# Substitutions in a nanobody against a DUF3820 family protein

Target, a DUF3820 family protein: MELHPDPRFLIDLVNARMPYGRFEGSWLTDLPVFYLEWFERQGWPSGKLGQQLATMYEIKINGLTRLLPPLIREHRQSSSGD

Starting nanobody, numbered sequentially along the chain: QVQLQESGGGLVQAGGSLRLSCAASGGTFRLYAMGWFRQAPGKEREFVAASLLSGVLTYYADSVRGRFTISRDNAKNTVYLEMNSLKPEDTAVYYCAASSRPGPIRRRLKEPDFWGQGTQVTVSS

Predicted starting complex, target first:
Amino acid sequence: MELHPDPRFLIDLVNARMPYGRFEGSWLTDLPVFYLEWFERQGWPSGKLGQQLATMYEIKINGLTRLLPPLIREHRQSSSGD
Amino acid sequence: QVQLQESGGGLVQAGGSLRLSCAASGGTFRLYAMGWFRQAPGKEREFVAASLLSGVLTYYADSVRGRFTISRDNAKNTVYLEMNSLKPEDTAVYYCAASSRPGPIRRRLKEPDFWGQGTQVTVSS
Repeated sequence: MELHPDPRFLIDLVNARMPYGRFEGSWLTDLPVFYLEWFERQGWPSGKLGQQLATMYEIKINGLTRLLPPLIREHRQSSSGD
Repeated sequence: QVQLQESGGGLVQAGGSLRLSCAASGGTFRLYAMGWFRQAPGKEREFVAASLLSGVLTYYADSVRGRFTISRDNAKNTVYLEMNSLKPEDTAVYYCAASSRPGPIRRRLKEPDFWGQGTQVTVSS
């Protein structure tokens, strides 16, 4: 298993928030598996959000969440109003 | 629905290089995995390389590690296999494969949902 040398997709992923629904405003990386499973059954949203949600689902079901903390620490742009 | 079209196969001398391409088209789809398998005459089809997580992760068979490079262009739904330092034992029909379902990585590597028609790669000694 090797990481792609351009981490831009993962950097965008760790900075993305859920734009609607029950978990609006939550980091996508914090979404619970049951919510991601619901999308998998109903169909992923189109576009980048759908790619991001599906990637988070795959990360979680494959036990790959360890990839995220270094990126979060180095790249997440925290809101000043948090 | 999903159609996979390979190109780039051919005859090359041992030690040479070749670049395969595979473009996916048709239907509304999300391809969680795209990759390459190969089958030599009289042998079972074997895994070569895969690109997962929208290109974030790559896997290689031990026999090609360090010589082959897989890459992916998500905007074009296209995966590439750059093959360097080719050996006669790399001679095979190379098949593009893709999965439109997420799931355990090992299952995706064994049970692709879609297959291309194959492209012949022949490495002469």

All structures and binding outcomes here were computational estimates, and none was measured.

## 1. Positions 57 and 103

The first design changed the nanobody's L to E at position 57 in CDR2 and G to S at position 103 in CDR3. L57 had rested against target L3, while the G103 backbone hydrogen-bonded to target N62. Predicted binding was weaker, so the starting sequence remained the incumbent. No reliable pose emerged, though a charge beside leucine may have been unfavorable.

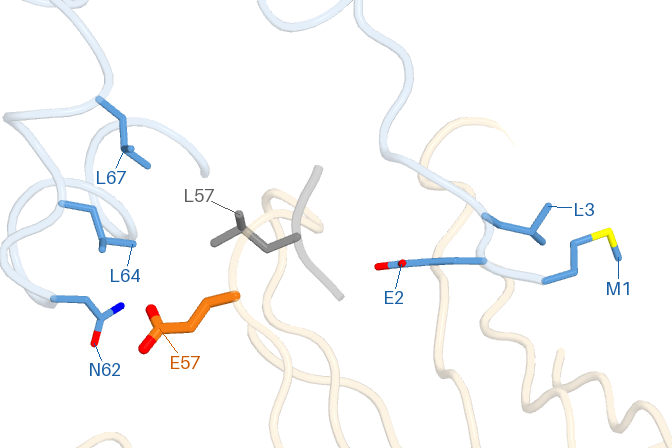
L to E at position 57 near target L3 and L64, with the old side chain gray, the new one orange and target residues blue. Dashes in these pictures mark polar contacts in a single prediction; the text goes by what most predictions agree on, which may be fewer bonds.

## 2. Positions 54 and 58

In CDR2, S to R at position 54 accompanied T to F at position 58. S54 had contacted target F9, and T58 had grazed target E2. The pair was predicted to destabilize the complex and was dropped. Without a dependable model, crowding by the larger side chains was only a guess.

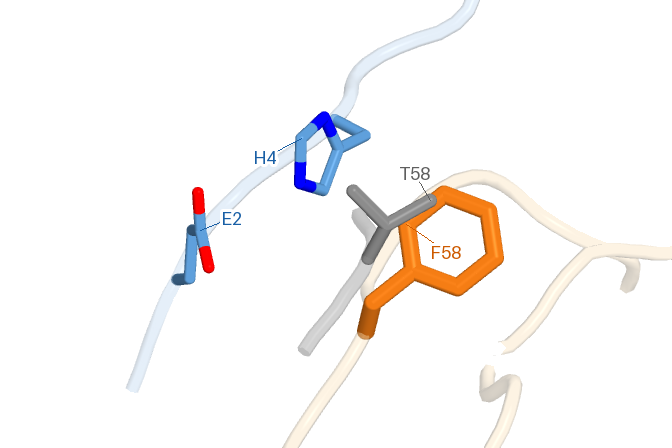
T to F at position 58, with target E2 and H4.

## 3. Positions 32 and 57

Y to K at position 32 in CDR1 came with L to W at position 57. Y32 had hydrogen-bonded to target W44 and leaned on target E58, while L57 met target L3. The combination was predicted to be damaging. The nanobody could not be placed reliably, leaving the cause open.

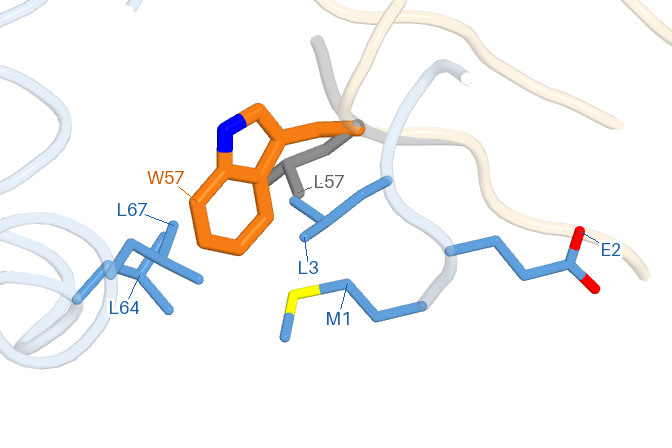
L to W at position 57, overlaid on the earlier pose near target L3, L64 and L67.

## 4. Positions 56, 101 and 106

V to A at position 56 shortened a CDR2 residue touching target F9 and L10. R to L at position 101 and R to A at position 106 replaced CDR3 arginines lacking steady contacts. Predicted binding was stronger, and this became the incumbent.

A56 kept target F9 and formed a backbone-to-backbone hydrogen bond with target D6, while L101 and A106 found no stable partners. Binder R30 gained a bond to the target E40 backbone, and Y32 lost its bond to target W44. Alanine may have let the backbones approach, though removing two positive charges could also have mattered.

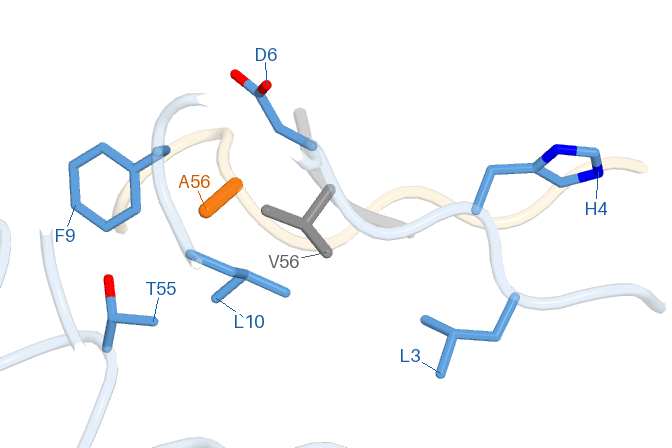
V to A at position 56, with target D6, F9 and L10.

## 5. Positions 52, 53 and 54

CDR2 received L to S at position 52, L to T at position 53 and S to P at position 54. Both leucines had engaged target E58, L53 also touched target A54, and S54 hydrogen-bonded to target T55. The set was predicted to destabilize the complex. Its geometry was uncertain, but losing leucine bulk and constraining the loop with proline were plausible costs.

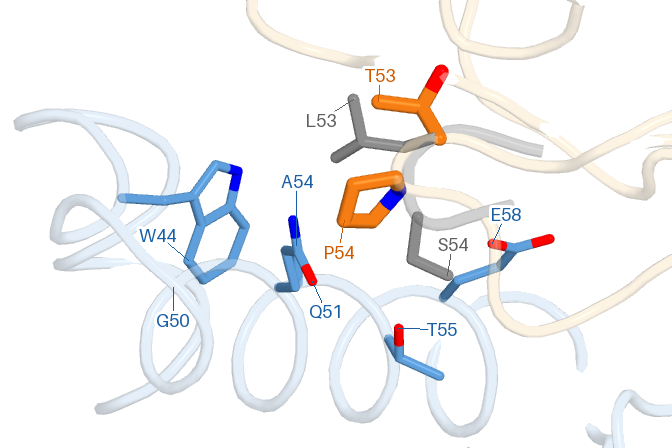
S to P at position 54 and L to T at position 53, near target A54, T55 and E58.

## 6. Positions 32 and 57

Y to S at position 32 replaced a residue bonded to target E40, and L to I at position 57 reshaped one lying against target L3 and P5. Predicted binding weakened. In a shifted pose, S32 only brushed target E58, I57 met target T55 and I59, and backbone bonds to target H4 and D6 disappeared. New contacts apparently failed to replace that pairing.

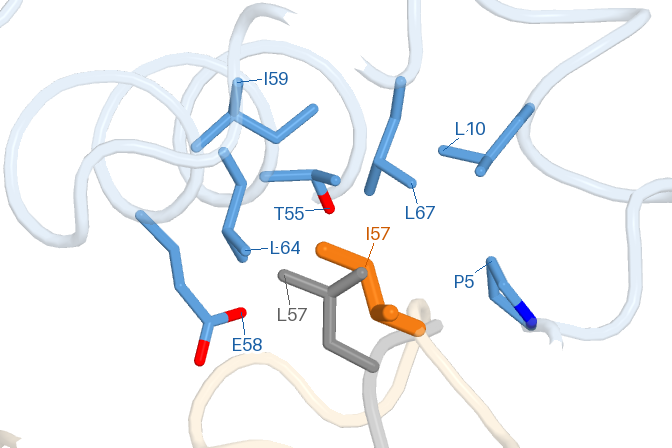
L to I at position 57, with target P5, T55 and I59.

## 7. Positions 30, 32 and 53

This design combined R to S at position 30, Y to R at position 32 and L to H at position 53. Both CDR1 residues had hydrogen-bonded to target E40, and L53 had engaged target A54 and E58. The substitutions were predicted to be damaging. No trustworthy pose resulted, although replacing both partners of E40 may have contributed.

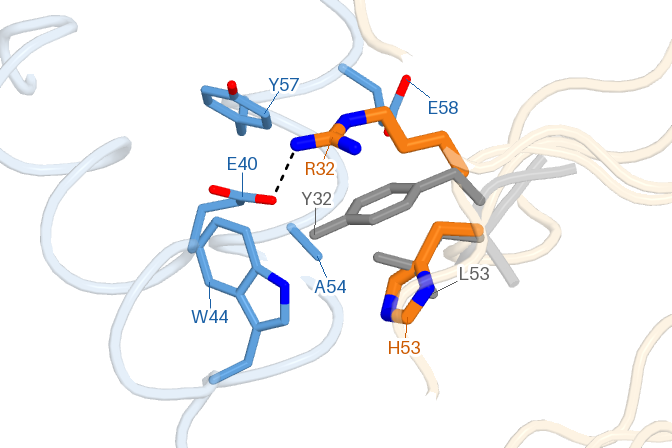
Y to R at position 32 and L to H at position 53, near target E40, W44 and E58.

## 8. Positions 57 and 108

L to A at position 57 trimmed the side chain against target L3 and P5. R to F at position 108 replaced a CDR3 residue skimming target E58 and N62. Together they were predicted to stabilize the complex, and both were carried forward.

A57 made only light contacts, and F108 had no steady one. The pose shifted, bringing binder L53 against target L64 and binder I105 against target M1. The substituted residues' own contacts did not explain the gain.

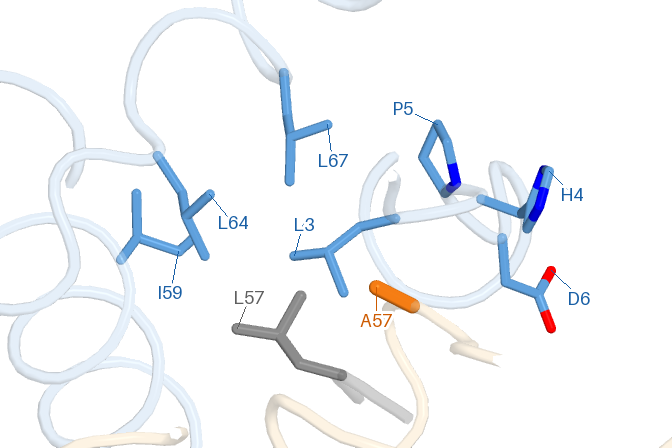
L to A at position 57, with target L3, H4, P5 and D6.

## 9. Positions 30 and 57

R to K at position 30 was paired with A to L at position 57. R30 had bonded to the backbone of target P45 and G47, while A57 grazed target L3 through D6. The pair was predicted to be advantageous, giving a new incumbent.

The pose moved again. L57 settled against target L3, P5 and E58, and both K30 and Y32 hydrogen-bonded to target E40. Leucine probably filled space that alanine could not, though its effect was not separated from lysine's.

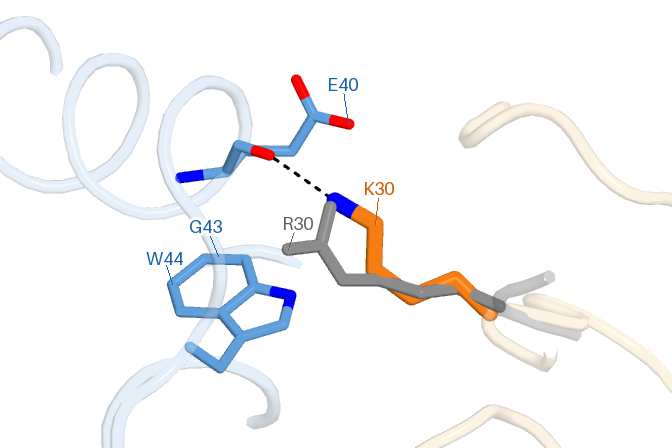
R to K at position 30 near target E40, G43 and W44, with the old binder overlaid on the new pose.

## 10. Positions 56 and 57

Next came A to V at position 56 and L to V at position 57. A56 had engaged target D6 and F9, and L57 target L3, P5 and E58. Predicted binding was much weaker. No convincing pose was found, but adjacent valines, which branch close to the main chain, may have hindered backbone pairing.

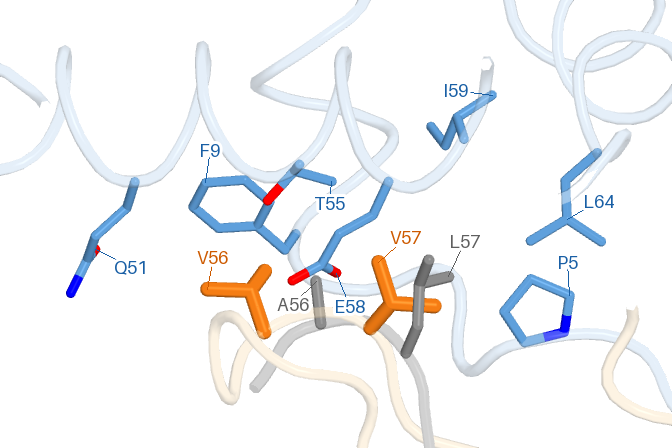
A to V at position 56 and L to V at position 57, near target P5, F9 and E58.

## 11. Positions 58 and 104

T to A at position 58 accompanied P to F at position 104. T58 had bonded to the target H4 backbone through both main chain and hydroxyl, while P104 lightly touched target I61 and N62. This was predicted to be severely damaging. A58 kept only the main-chain bond, F104 pressed against I61 and N62, and binder L57 lost target E58. The missing hydroxyl or lost proline rigidity may have outweighed the added packing.

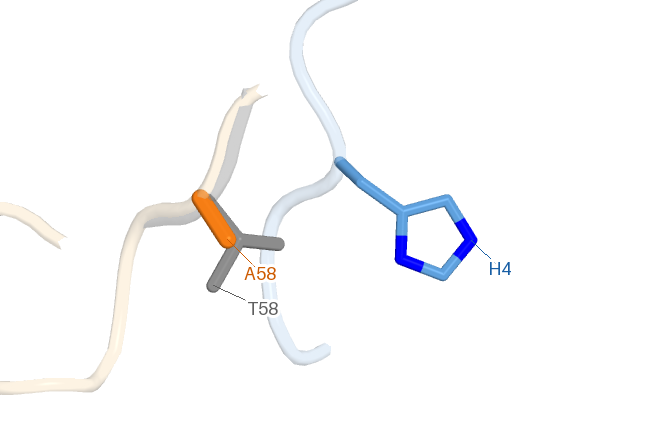
T to A at position 58, with target H4.

## 12. Positions 52, 59 and 104

The substitutions were L to A at position 52, Y to A at position 59 and P to L at position 104. L52 had contacted target E58, Y59 covered target M1 and L3, and P104 grazed target I61 and N62. They were predicted to destabilize the complex greatly. Placement was unreliable, so reduced packing and a looser CDR3 remained conjectures.

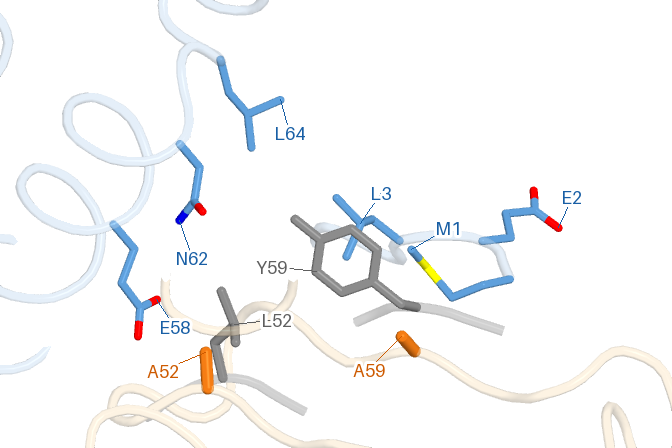
L to A at position 52 and Y to A at position 59, near target M1, L3 and E58.

## 13. Positions 57 and 103

L to I at position 57 altered the contact with target L3, P5 and E58, and G to F at position 103 enlarged a residue skirting target I61 and N62. Predicted binding fell sharply. Both new residues made only glancing contacts, and binder K30 lost its bond to target E40. Isoleucine's shape may have fitted poorly, or CDR3 may have needed glycine's flexibility.

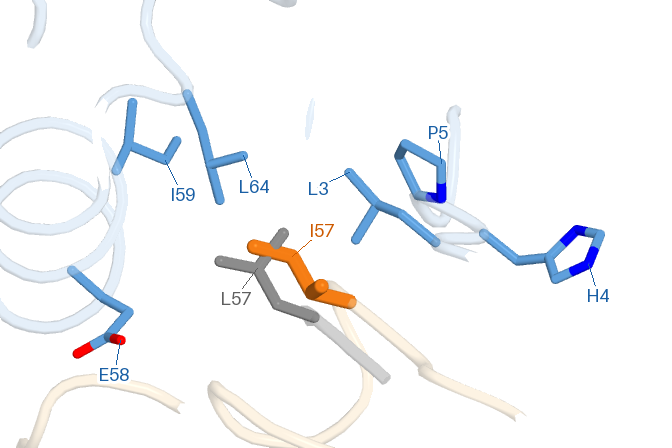
L to I at position 57, with target L3, P5 and E58.

## 14. Positions 30 and 54

K to R at position 30 came with S to T at position 54. K30 had bonded to the target E40 backbone, and S54 to target T55 and E58. The design was predicted to stabilize the complex and became the incumbent.

R30 kept the backbone bond, added a salt bridge to E40 and lay against target W44, as suits arginine's flat, charged end. T54 retained T55 and contacted target Q51, giving up E58. A like-charge approach between binder D62 and target E2 also vanished. Either substitution could have supplied the gain.

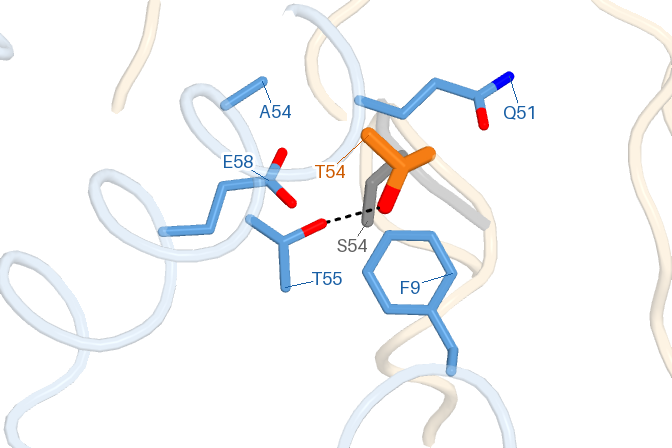
S to T at position 54, with target Q51, T55 and E58.

## 15. Positions 54 and 56

T to S at position 54 and A to S at position 56 changed the partners of target Q51 and T55, and of target D6 and F9, respectively. Predicted binding was far weaker. Both serines hydrogen-bonded to T55, but binder R30 and Y32 lost their contacts with target W44, and binder D62 again approached target E2. Extra local bonds apparently did not offset those distant costs.

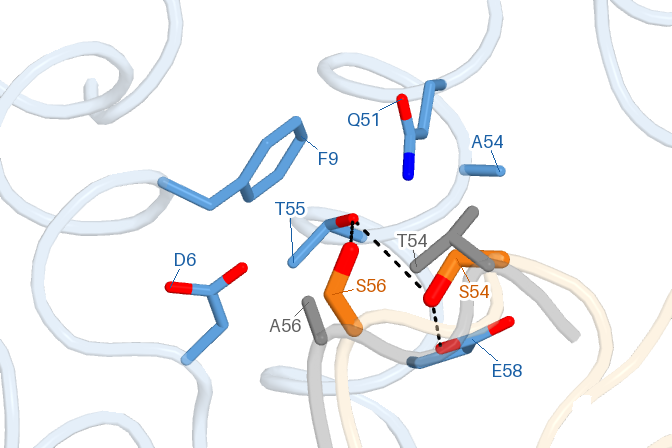
T to S at position 54 and A to S at position 56, near target D6, F9 and T55.

## 16. Positions 53 and 109

L to I at position 53 joined L to Y at position 109 in CDR3. The L53 backbone had bonded to target E58, and L109 had touched target M1. The pair was predicted to be damaging. Both contacts survived, but I53 now leaned on E58 while binder L57 lost it, and binder D62 lost its bond to M1. The new shapes may have displaced their neighbors.

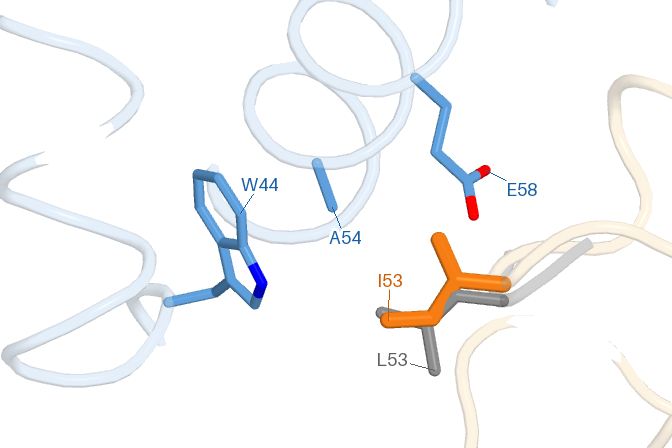
L to I at position 53, with target W44, A54 and E58.

## 17. Positions 52 and 105

L to D at position 52 replaced a side chain against target E58, and I to A at position 105 shortened a residue whose backbone bonded to target N62. Predicted binding dropped steeply. D52 stayed beside E58, plausibly repelling it, while A105 scarcely reached N62. The CDR1 contacts with target W44 were also lost.

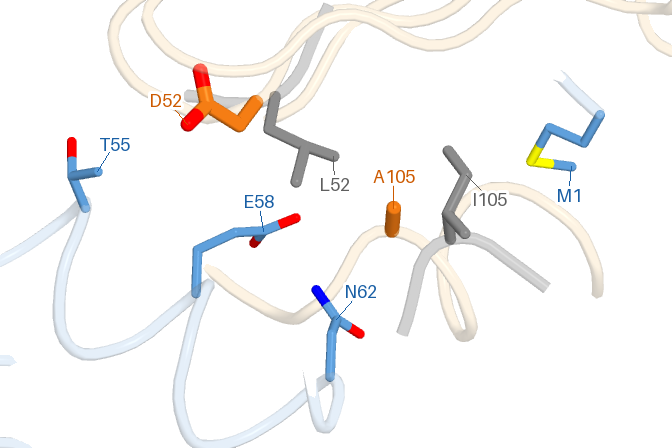
L to D at position 52 and I to A at position 105, near target E58 and N62.

## 18. Positions 57 and 58

L to V at position 57 was combined with T to D at position 58. L57 had met target L3, P5 and E58, and T58 had bonded to target H4. They were predicted to destabilize the complex. V57 lost E58, and D58 kept the main-chain bond but sat near target D6, suggesting repulsion. CDR1 hydrogen bonds to target E40 disappeared too.

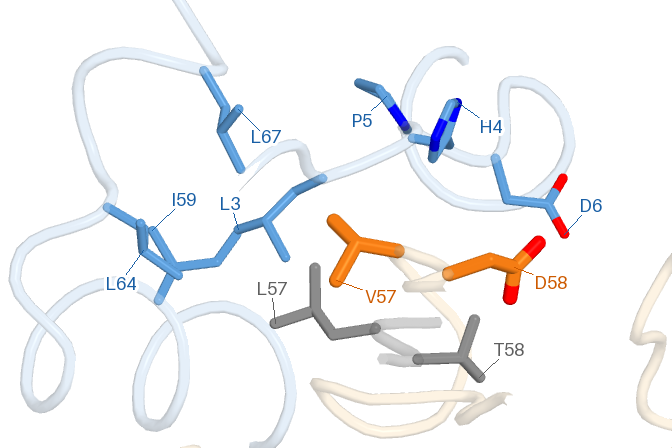
L to V at position 57 and T to D at position 58, near target L3, H4, P5 and D6.

## 19. Positions 58 and 59

T to H at position 58 removed the hydroxyl bonded to target H4, and Y to A at position 59 removed the ring against target M1 and L3. Predicted binding was weaker. H58 retained only the main-chain bond, A59 lost L3, and CDR1 lost hydrogen bonds to target E40. A looser hold on the target strand may have let the nanobody settle differently.

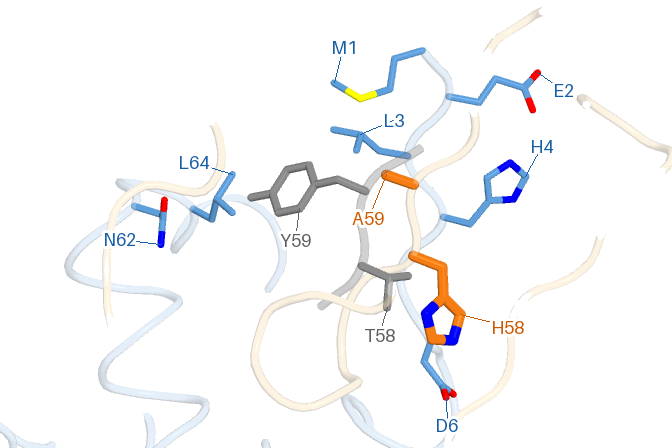
T to H at position 58 and Y to A at position 59, near target M1, L3 and H4.

## The final design and what the predictions favored

Design 14 was best overall, with a confidently modelled interface and much stronger predicted binding than the start: QVQLQESGGGLVQAGGSLRLSCAASGGTFRLYAMGWFRQAPGKEREFVAASLLTGALTYYADSVRGRFTISRDNAKNTVYLEMNSLKPEDTAVYYCAASSLPGPIARFLKEPDFWGQGTQVTVSS

It carried S to T at position 54, V to A at position 56, R to L at position 101, R to A at position 106 and R to F at position 108.

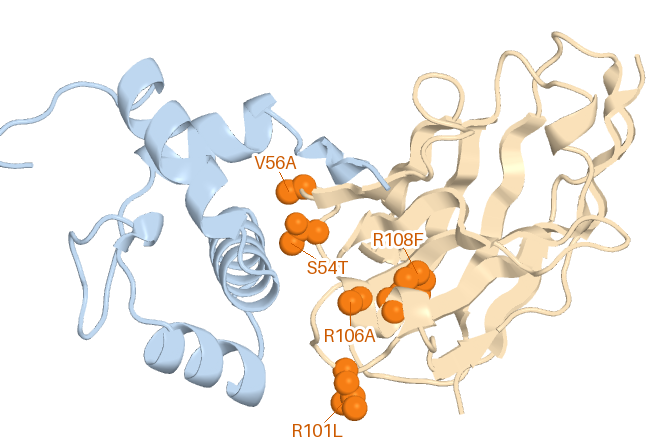
The final complex, with the target pale blue, the binder pale orange and side chains differing from the start as orange spheres.

Because substitutions always came in groups, single-position preferences remained inferences. The predictions favored backbone pairing along the target's N-terminal stretch, with binder A56, T58 and Y60 bonded to target D6, H4 and E2. This went with a small nonpolar residue at 56, leucine at 57, threonine's hydroxyl at 58 and an aromatic ring at 59. Binder F47 and L109 flanked target M1, and binder R65 formed a salt bridge with target E2.

Against the target's helices, the predictions favored binder R30 and Y32 at target E40 and W44, binder T54 at target Q51 and T55, and leucines at 52 and 53 beside target E58. They also favored a CDR3 with fewer arginines that kept G103, P104 and I105.

The substitutions to avoid, on these predictions, were acidic residues at binder positions 52, 57 and 58, valine or isoleucine at 57, and bulky replacements at 103 or 104. Added local contacts were a poor guide when contacts elsewhere were lost.